A binder for this site on the PIN domain-containing protein from Thiotrichaceae has to meet two kinds of chemistry at once. The helices expose aromatic and aliphatic side chains that favor being covered, while acidic and polar groups close by need either a partner or continued access to water.

Target sequence: MALTYLDTSALAKWYLNEPRANEFSTWIQEQDDTHISSLTVTEFRCLLARRRRTREFSMEIEQWVFATFEMDIHDGHLIVHPLNDLHASGAVHLINSLPTVALRSLDAMHLSIARDIGARVIVTADRVMVEAANLLGFQVVRFD

Starting nanobody (VHH) sequence: EVQLVESGGGLVQAGGSLRLSCVASGITSPLKFMAWYRQPPGNERDWVATIYDDSTAYADSVKGRFTVSRDNAKNTLYLQMNSLEPEDTATYYCWDYTRKIWGQGTLVTVSS

All structures and binding effects described here were computed, not measured. Residues are numbered sequentially along each chain, without an antibody numbering scheme.

In the starting model, the nanobody's three CDR loops and part of its framework covered the target's helical residues Trp14, Tyr15, Ile61, Trp64 and Val65. Framework residues Tyr37, Arg45 and Trp102 gathered around Asn17 in a target loop. Each variant made one substitution in the nanobody and was compared with the best design so far.

## Variant 1: Lys100→Val

Lys100, in CDR3, lay against the target's Trp14 and Tyr15, formed a salt bridge with Asp72 and made a backbone hydrogen bond to Ser25. With valine there, predicted binding was much weaker, and no reliable complex emerged. Valine is short and uncharged, so it probably could neither span the aromatic surface nor pair with the aspartate.

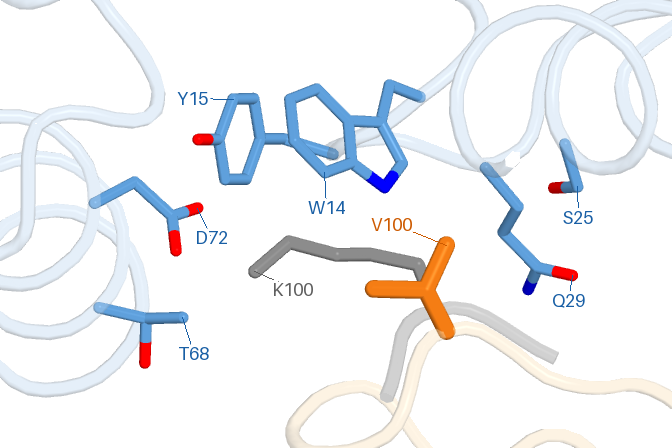
Lys100→Val near target Trp14, Tyr15, Ser25 and Asp72, with the old side chain in gray, the new one in orange and target residues in blue. Throughout, dashed lines are the polar contacts of just the one model drawn; a bond that most other predictions lack is treated as absent in the text.

## Variant 2: Tyr97→Ile

The ring of CDR3 residue Tyr97 rested on the target's Val65. Replacing it with isoleucine weakened predicted binding sharply and left the binding orientation uncertain. Isoleucine might seem a natural partner for valine, but it lacks tyrosine's length, flat face and hydroxyl, any of which may have mattered.

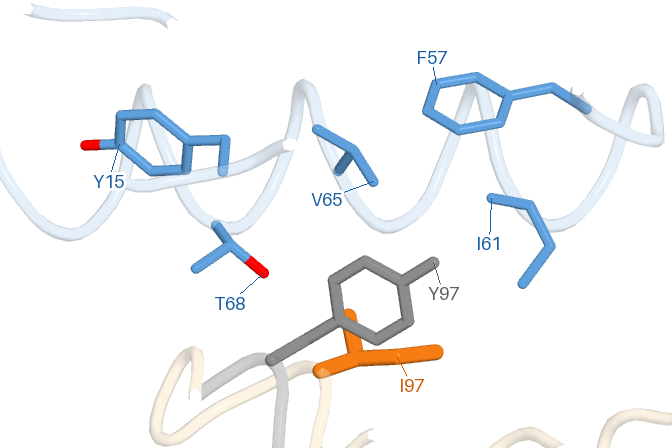
Tyr97→Ile beside target Tyr15, Phe57, Ile61 and Val65.

## Variant 3: Ala57→Val

Ala57, in CDR2, touched only the target's Ile61. Predicted binding became much stronger with valine, which kept that contact and also reached the target's Glu60 and Trp64. Its two extra carbons likely filled space against the helix and buried more nonpolar surface. This variant became the best design so far, and Val57 was carried forward.

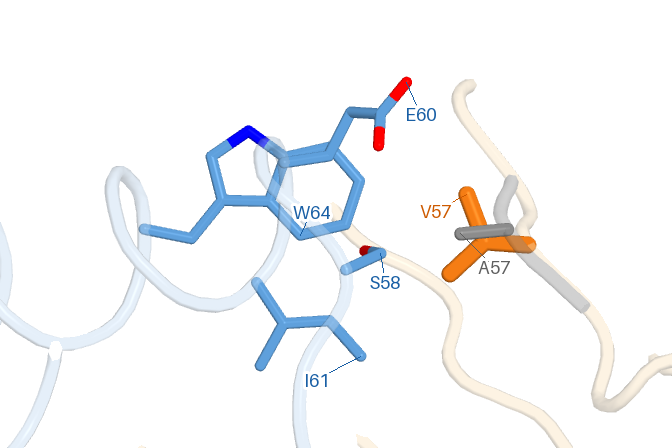
Ala57→Val with target Glu60, Ile61 and Trp64.

## Variant 4: Lys100→Leu

This substitution put leucine in place of the CDR3 lysine that linked the target's Trp14, Tyr15, Ser25 and Asp72. The result was far weaker predicted binding, without a dependable model of the complex. Leucine offers more hydrocarbon than valine but still no charge, which suggests that a nonpolar chain alone was insufficient here.

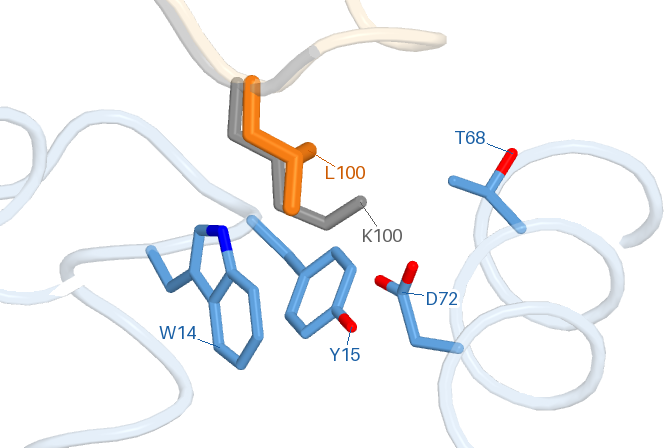
Lys100→Leu shown with target Trp14, Tyr15 and Asp72.

## Variant 5: Tyr97→Lys

Lysine replaced the nanobody's Tyr97, which had covered the target's Val65. Predicted binding fell steeply, and the nanobody could not be placed with confidence. Lysine has length, but a flexible, charged chain is probably a poor stand-in for a rigid ring on a hydrophobic surface.

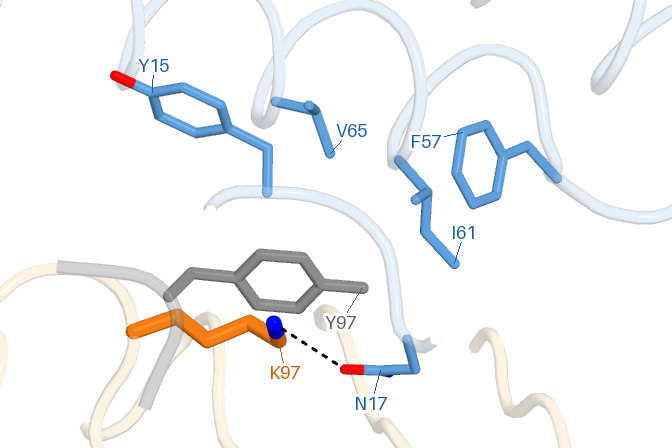
Tyr97→Lys among target Tyr15, Phe57, Ile61 and Val65.

## Variant 6: Phe33→Gln

Phe33, in CDR1, packed against both Trp64 and Val65 of the target. The glutamine variant was predicted to bind much more weakly and yielded no trustworthy arrangement of the two proteins. An amide pays a price for leaving water, and these two side chains likely offered little to repay it.

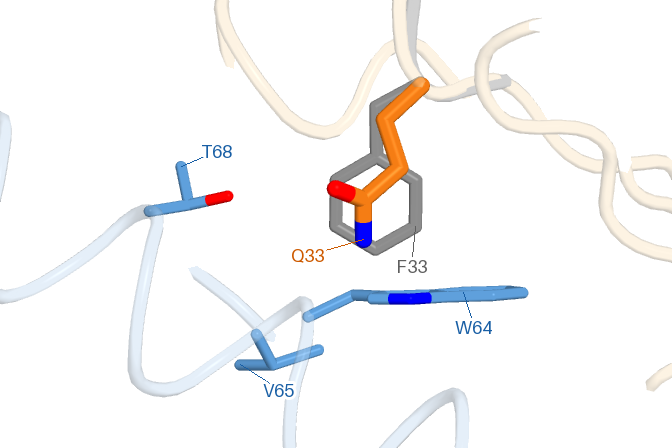
Phe33→Gln, overlaid on the earlier design's pose, with target Trp64, Val65 and Thr68.

## Variant 7: Tyr97→Phe

This substitution removed only the hydroxyl from Tyr97, the CDR3 ring lying on the target's Val65. Predicted binding was far weaker. Phenylalanine still contacted Val65, although elsewhere the nanobody's Arg45 lost a hydrogen bond to the target's Asn17.

The local contacts do not explain so large an effect, since the hydroxyl had no identified partner on the target. It may have helped hold CDR3 in shape. Together with the isoleucine and lysine results, this suggests that the position needed both ring and hydroxyl.

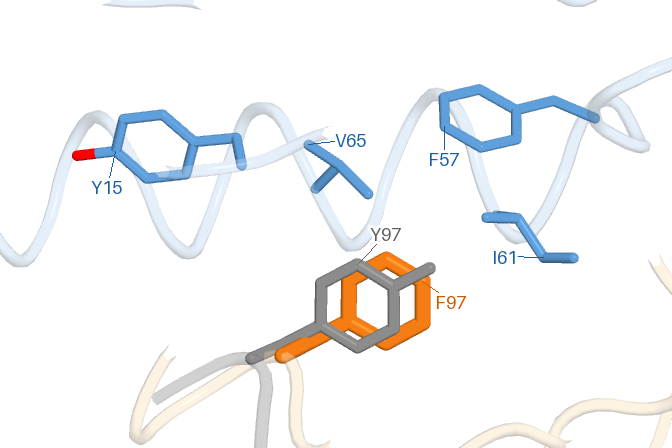
Tyr97→Phe next to target Tyr15, Phe57, Ile61 and Val65.

## Variant 8: Lys100→Phe

Phenylalanine took the place of the nanobody's Lys100, which ran along the target's Trp14 and Tyr15 and paired with Asp72. A large drop in predicted binding followed, with no convincing bound structure. Aromatic neighbors were evidently not enough to make a ring suitable. All three replacements at this position removed the positive charge, making the lost salt bridge a plausible common cause.

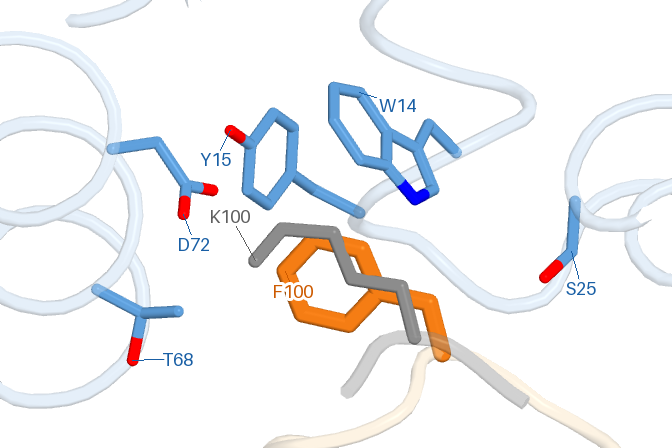
Lys100→Phe alongside target Trp14, Tyr15, Ser25 and Asp72.

## Variant 9: Trp95→Val

Trp95, in CDR3, leaned on the target's Tyr15. Cutting it down to valine made predicted binding much weaker, and the modelled complex became unreliable. Valine was probably too small to maintain the contact and offered no aromatic face to the tyrosine.

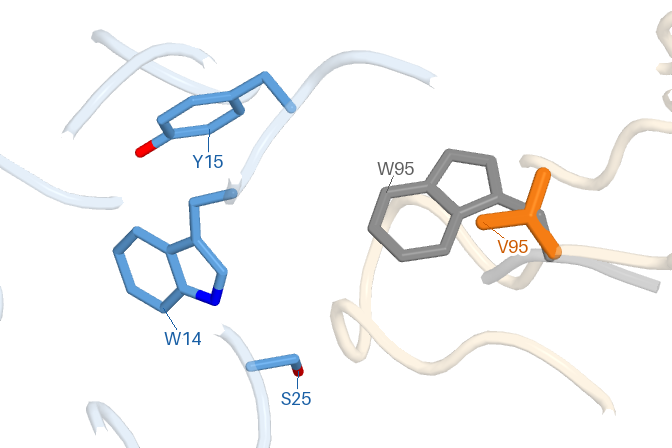
Trp95→Val near target Trp14, Tyr15 and Ser25.

## Variant 10: Thr50→Arg

Thr50, in CDR2, sat against the target's Ile61 and Trp64. With arginine, predicted binding weakened greatly, and no binding mode was well supported. A long, charged side chain likely had too little room where a compact one had met this nonpolar patch.

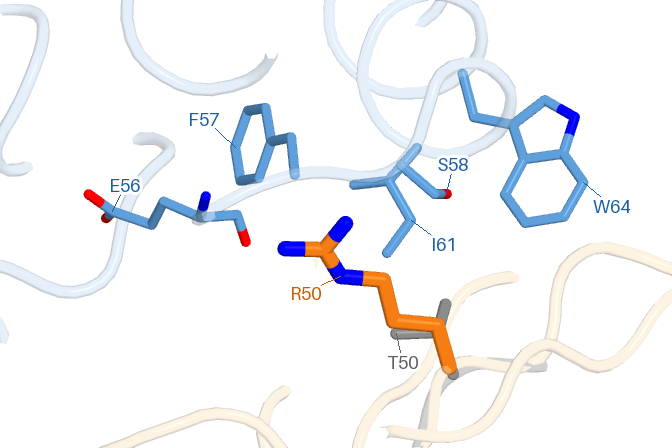
Thr50→Arg, superimposed on the earlier design's pose, with target Glu56, Phe57, Ile61 and Trp64.

## Variant 11: Thr50→Asn

Asparagine was next substituted for the CDR2 threonine touching the target's Ile61 and Trp64. Predicted binding was again far weaker, with the nanobody's placement in doubt. Asparagine is only a little larger than threonine, but it lacks the methyl group and branches farther from the backbone, so the fit may have depended on shape as well as size.

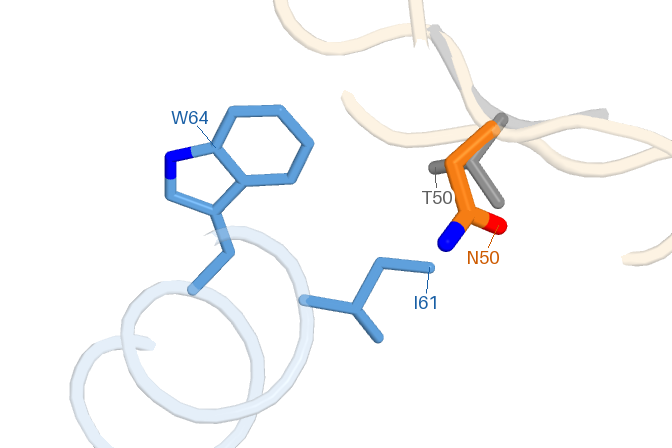
Thr50→Asn, placed on the earlier design's pose, beside target Ile61 and Trp64.

## Variant 12: Tyr52→Met

Tyr52, in CDR2, contacted the target's Trp64. Methionine gave stronger predicted binding, and it touched Glu60 and Ile61 as well as Trp64. Its flexible chain could probably follow the helix surface more closely than a rigid ring.

Other contacts shifted too. The nanobody's Arg45 gained a hydrogen bond to target Asn22, and its Asp53 came to rest on Trp64. Meanwhile, nanobody residues Thr50 and Ser55 lost their packing against Trp64, and Val57 left the target's Glu60. The gain may therefore reflect a resettling of the wider interface. Met52 joined Val57 in the best design so far.

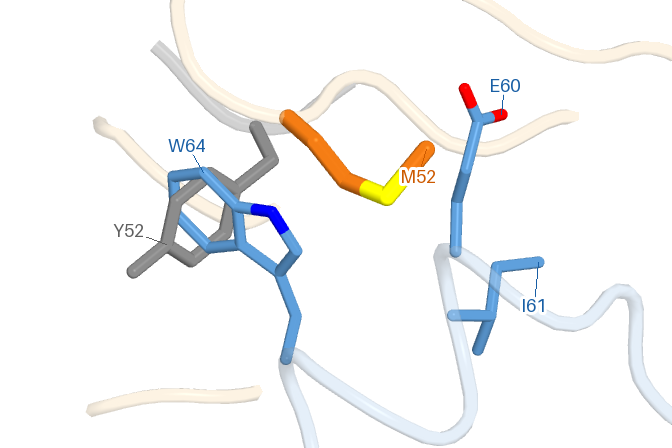
Tyr52→Met against target Glu60, Ile61 and Trp64.

## Variant 13: Thr50→Leu

The nanobody's Thr50 now touched only the target's Ile61. Changing it to leucine produced much weaker predicted binding and no credible docked structure. Since charged, polar and nonpolar replacements had all fared poorly, the likeliest reading is that threonine's compact, branched shape suited a tight space.

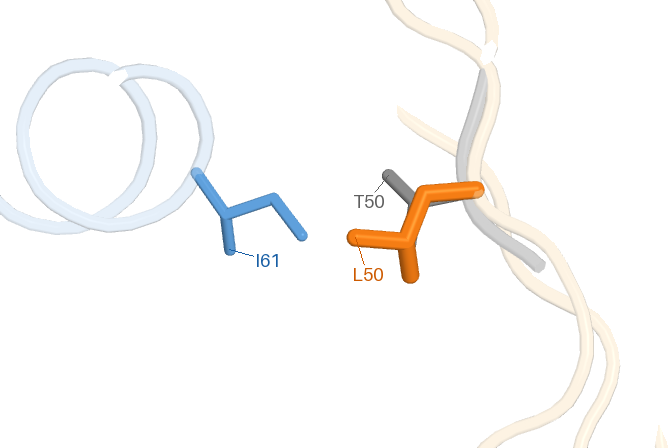
Thr50→Leu, laid over the earlier design's pose, with target Ile61.

## Variant 14: Trp95→Phe

Here phenylalanine replaced the CDR3 tryptophan resting on the target's Tyr15. Predicted binding grew stronger. The new ring met the same tyrosine and added no partners, so the contacts alone do not account for the gain. Given the valine result, the position seemed to need an aromatic ring, with the smaller one perhaps fitting more comfortably. Phe95 was kept in the best design so far.

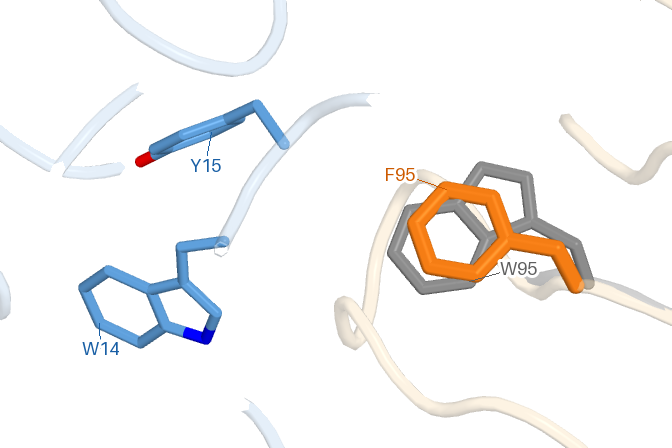
Trp95→Phe by target Trp14 and Tyr15.

## Variant 15: Thr98→Gly

Thr98, in CDR3, only grazed the target's Thr68. The glycine variant had weaker predicted binding. That marginal contact persisted, so the cause may lie within the nanobody: glycine frees the backbone, and a looser loop costs more to order on binding.

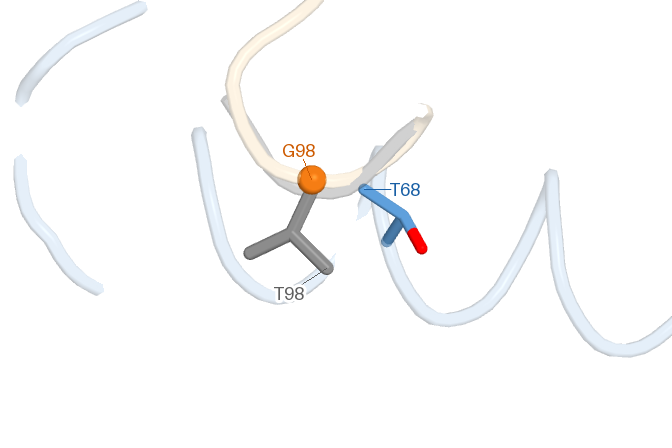
Thr98→Gly opposite target Thr68.

## Variant 16: Asp53→Tyr

Asp53, in CDR2, lay against the target's Trp64. On substitution with tyrosine, predicted binding became far weaker, and the complex could not be modelled with confidence. Although two rings can stack, the bulky tyrosine may have crowded Trp64 or disturbed a loop shape that aspartate supported.

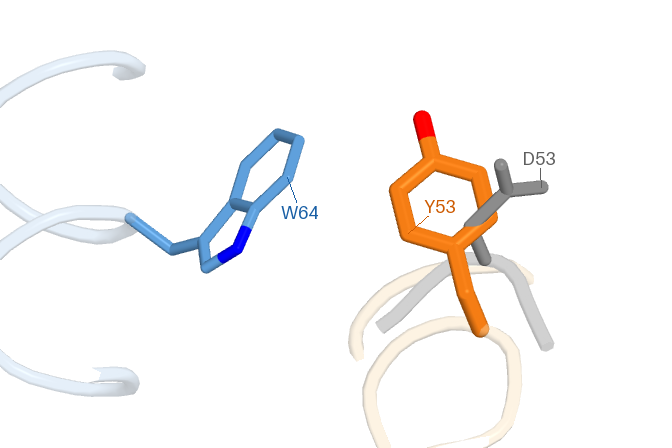
Asp53→Tyr adjacent to target Trp64.

## The resulting design

The best design overall was variant 14, which combined Ala57→Val, Tyr52→Met and Trp95→Phe. Its predicted binding was much stronger than that of the starting nanobody, and its interface was modelled with confidence.

Final nanobody sequence: EVQLVESGGGLVQAGGSLRLSCVASGITSPLKFMAWYRQPPGNERDWVATIMDDSTVYADSVKGRFTVSRDNAKNTLYLQMNSLEPEDTATYYCFDYTRKIWGQGTLVTVSS

In this model, the nanobody's Ser55 donated a hydrogen bond to the target's Glu60. Val57 no longer made a clear target contact, a reminder that an early gain and its apparent explanation need rechecking as neighbors change.

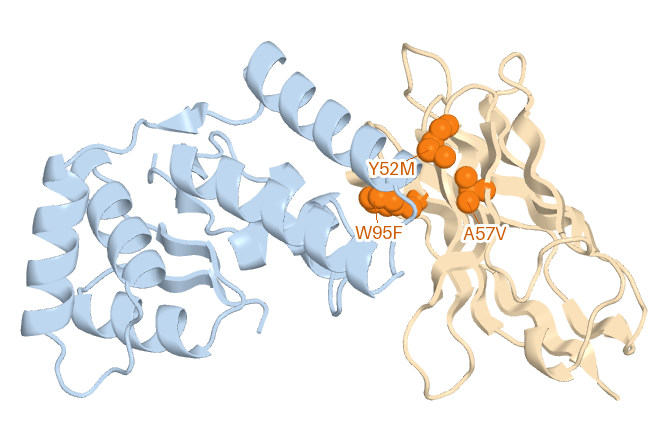
The whole final complex, with the target in pale blue, the nanobody in pale orange and side chains that differ from the start as orange spheres.

## What this target wants from a binder

Over the target's Ile61, Trp64 and Val65, the predictions favor closely fitted, largely nonpolar cover. On the nanobody, that means an aromatic Phe33, a compact Thr50, a flexible Met52, valine rather than alanine at 57, and Tyr97 with its hydroxyl intact. Framework Trp47 also covered Ile61, though it was never varied.

At the target's Trp14 and Tyr15, the predictions favor phenylalanine at nanobody position 95 and lysine at 100, whose chain can lie along the rings while its charge meets Asp72. The nanobody's Tyr37, Arg45 and Trp102 supplied packing and hydrogen bonds around the target's Asn17 and Asn22, but their preferences remain untested.

The predictions argue against making nanobody position 100 purely hydrophobic, removing the rings at 33 or 95, replacing Tyr97, adding bulk at 50 or 53, and putting glycine at 98. They favor modest adjustments of shape that preserve the existing charge and aromatic contacts.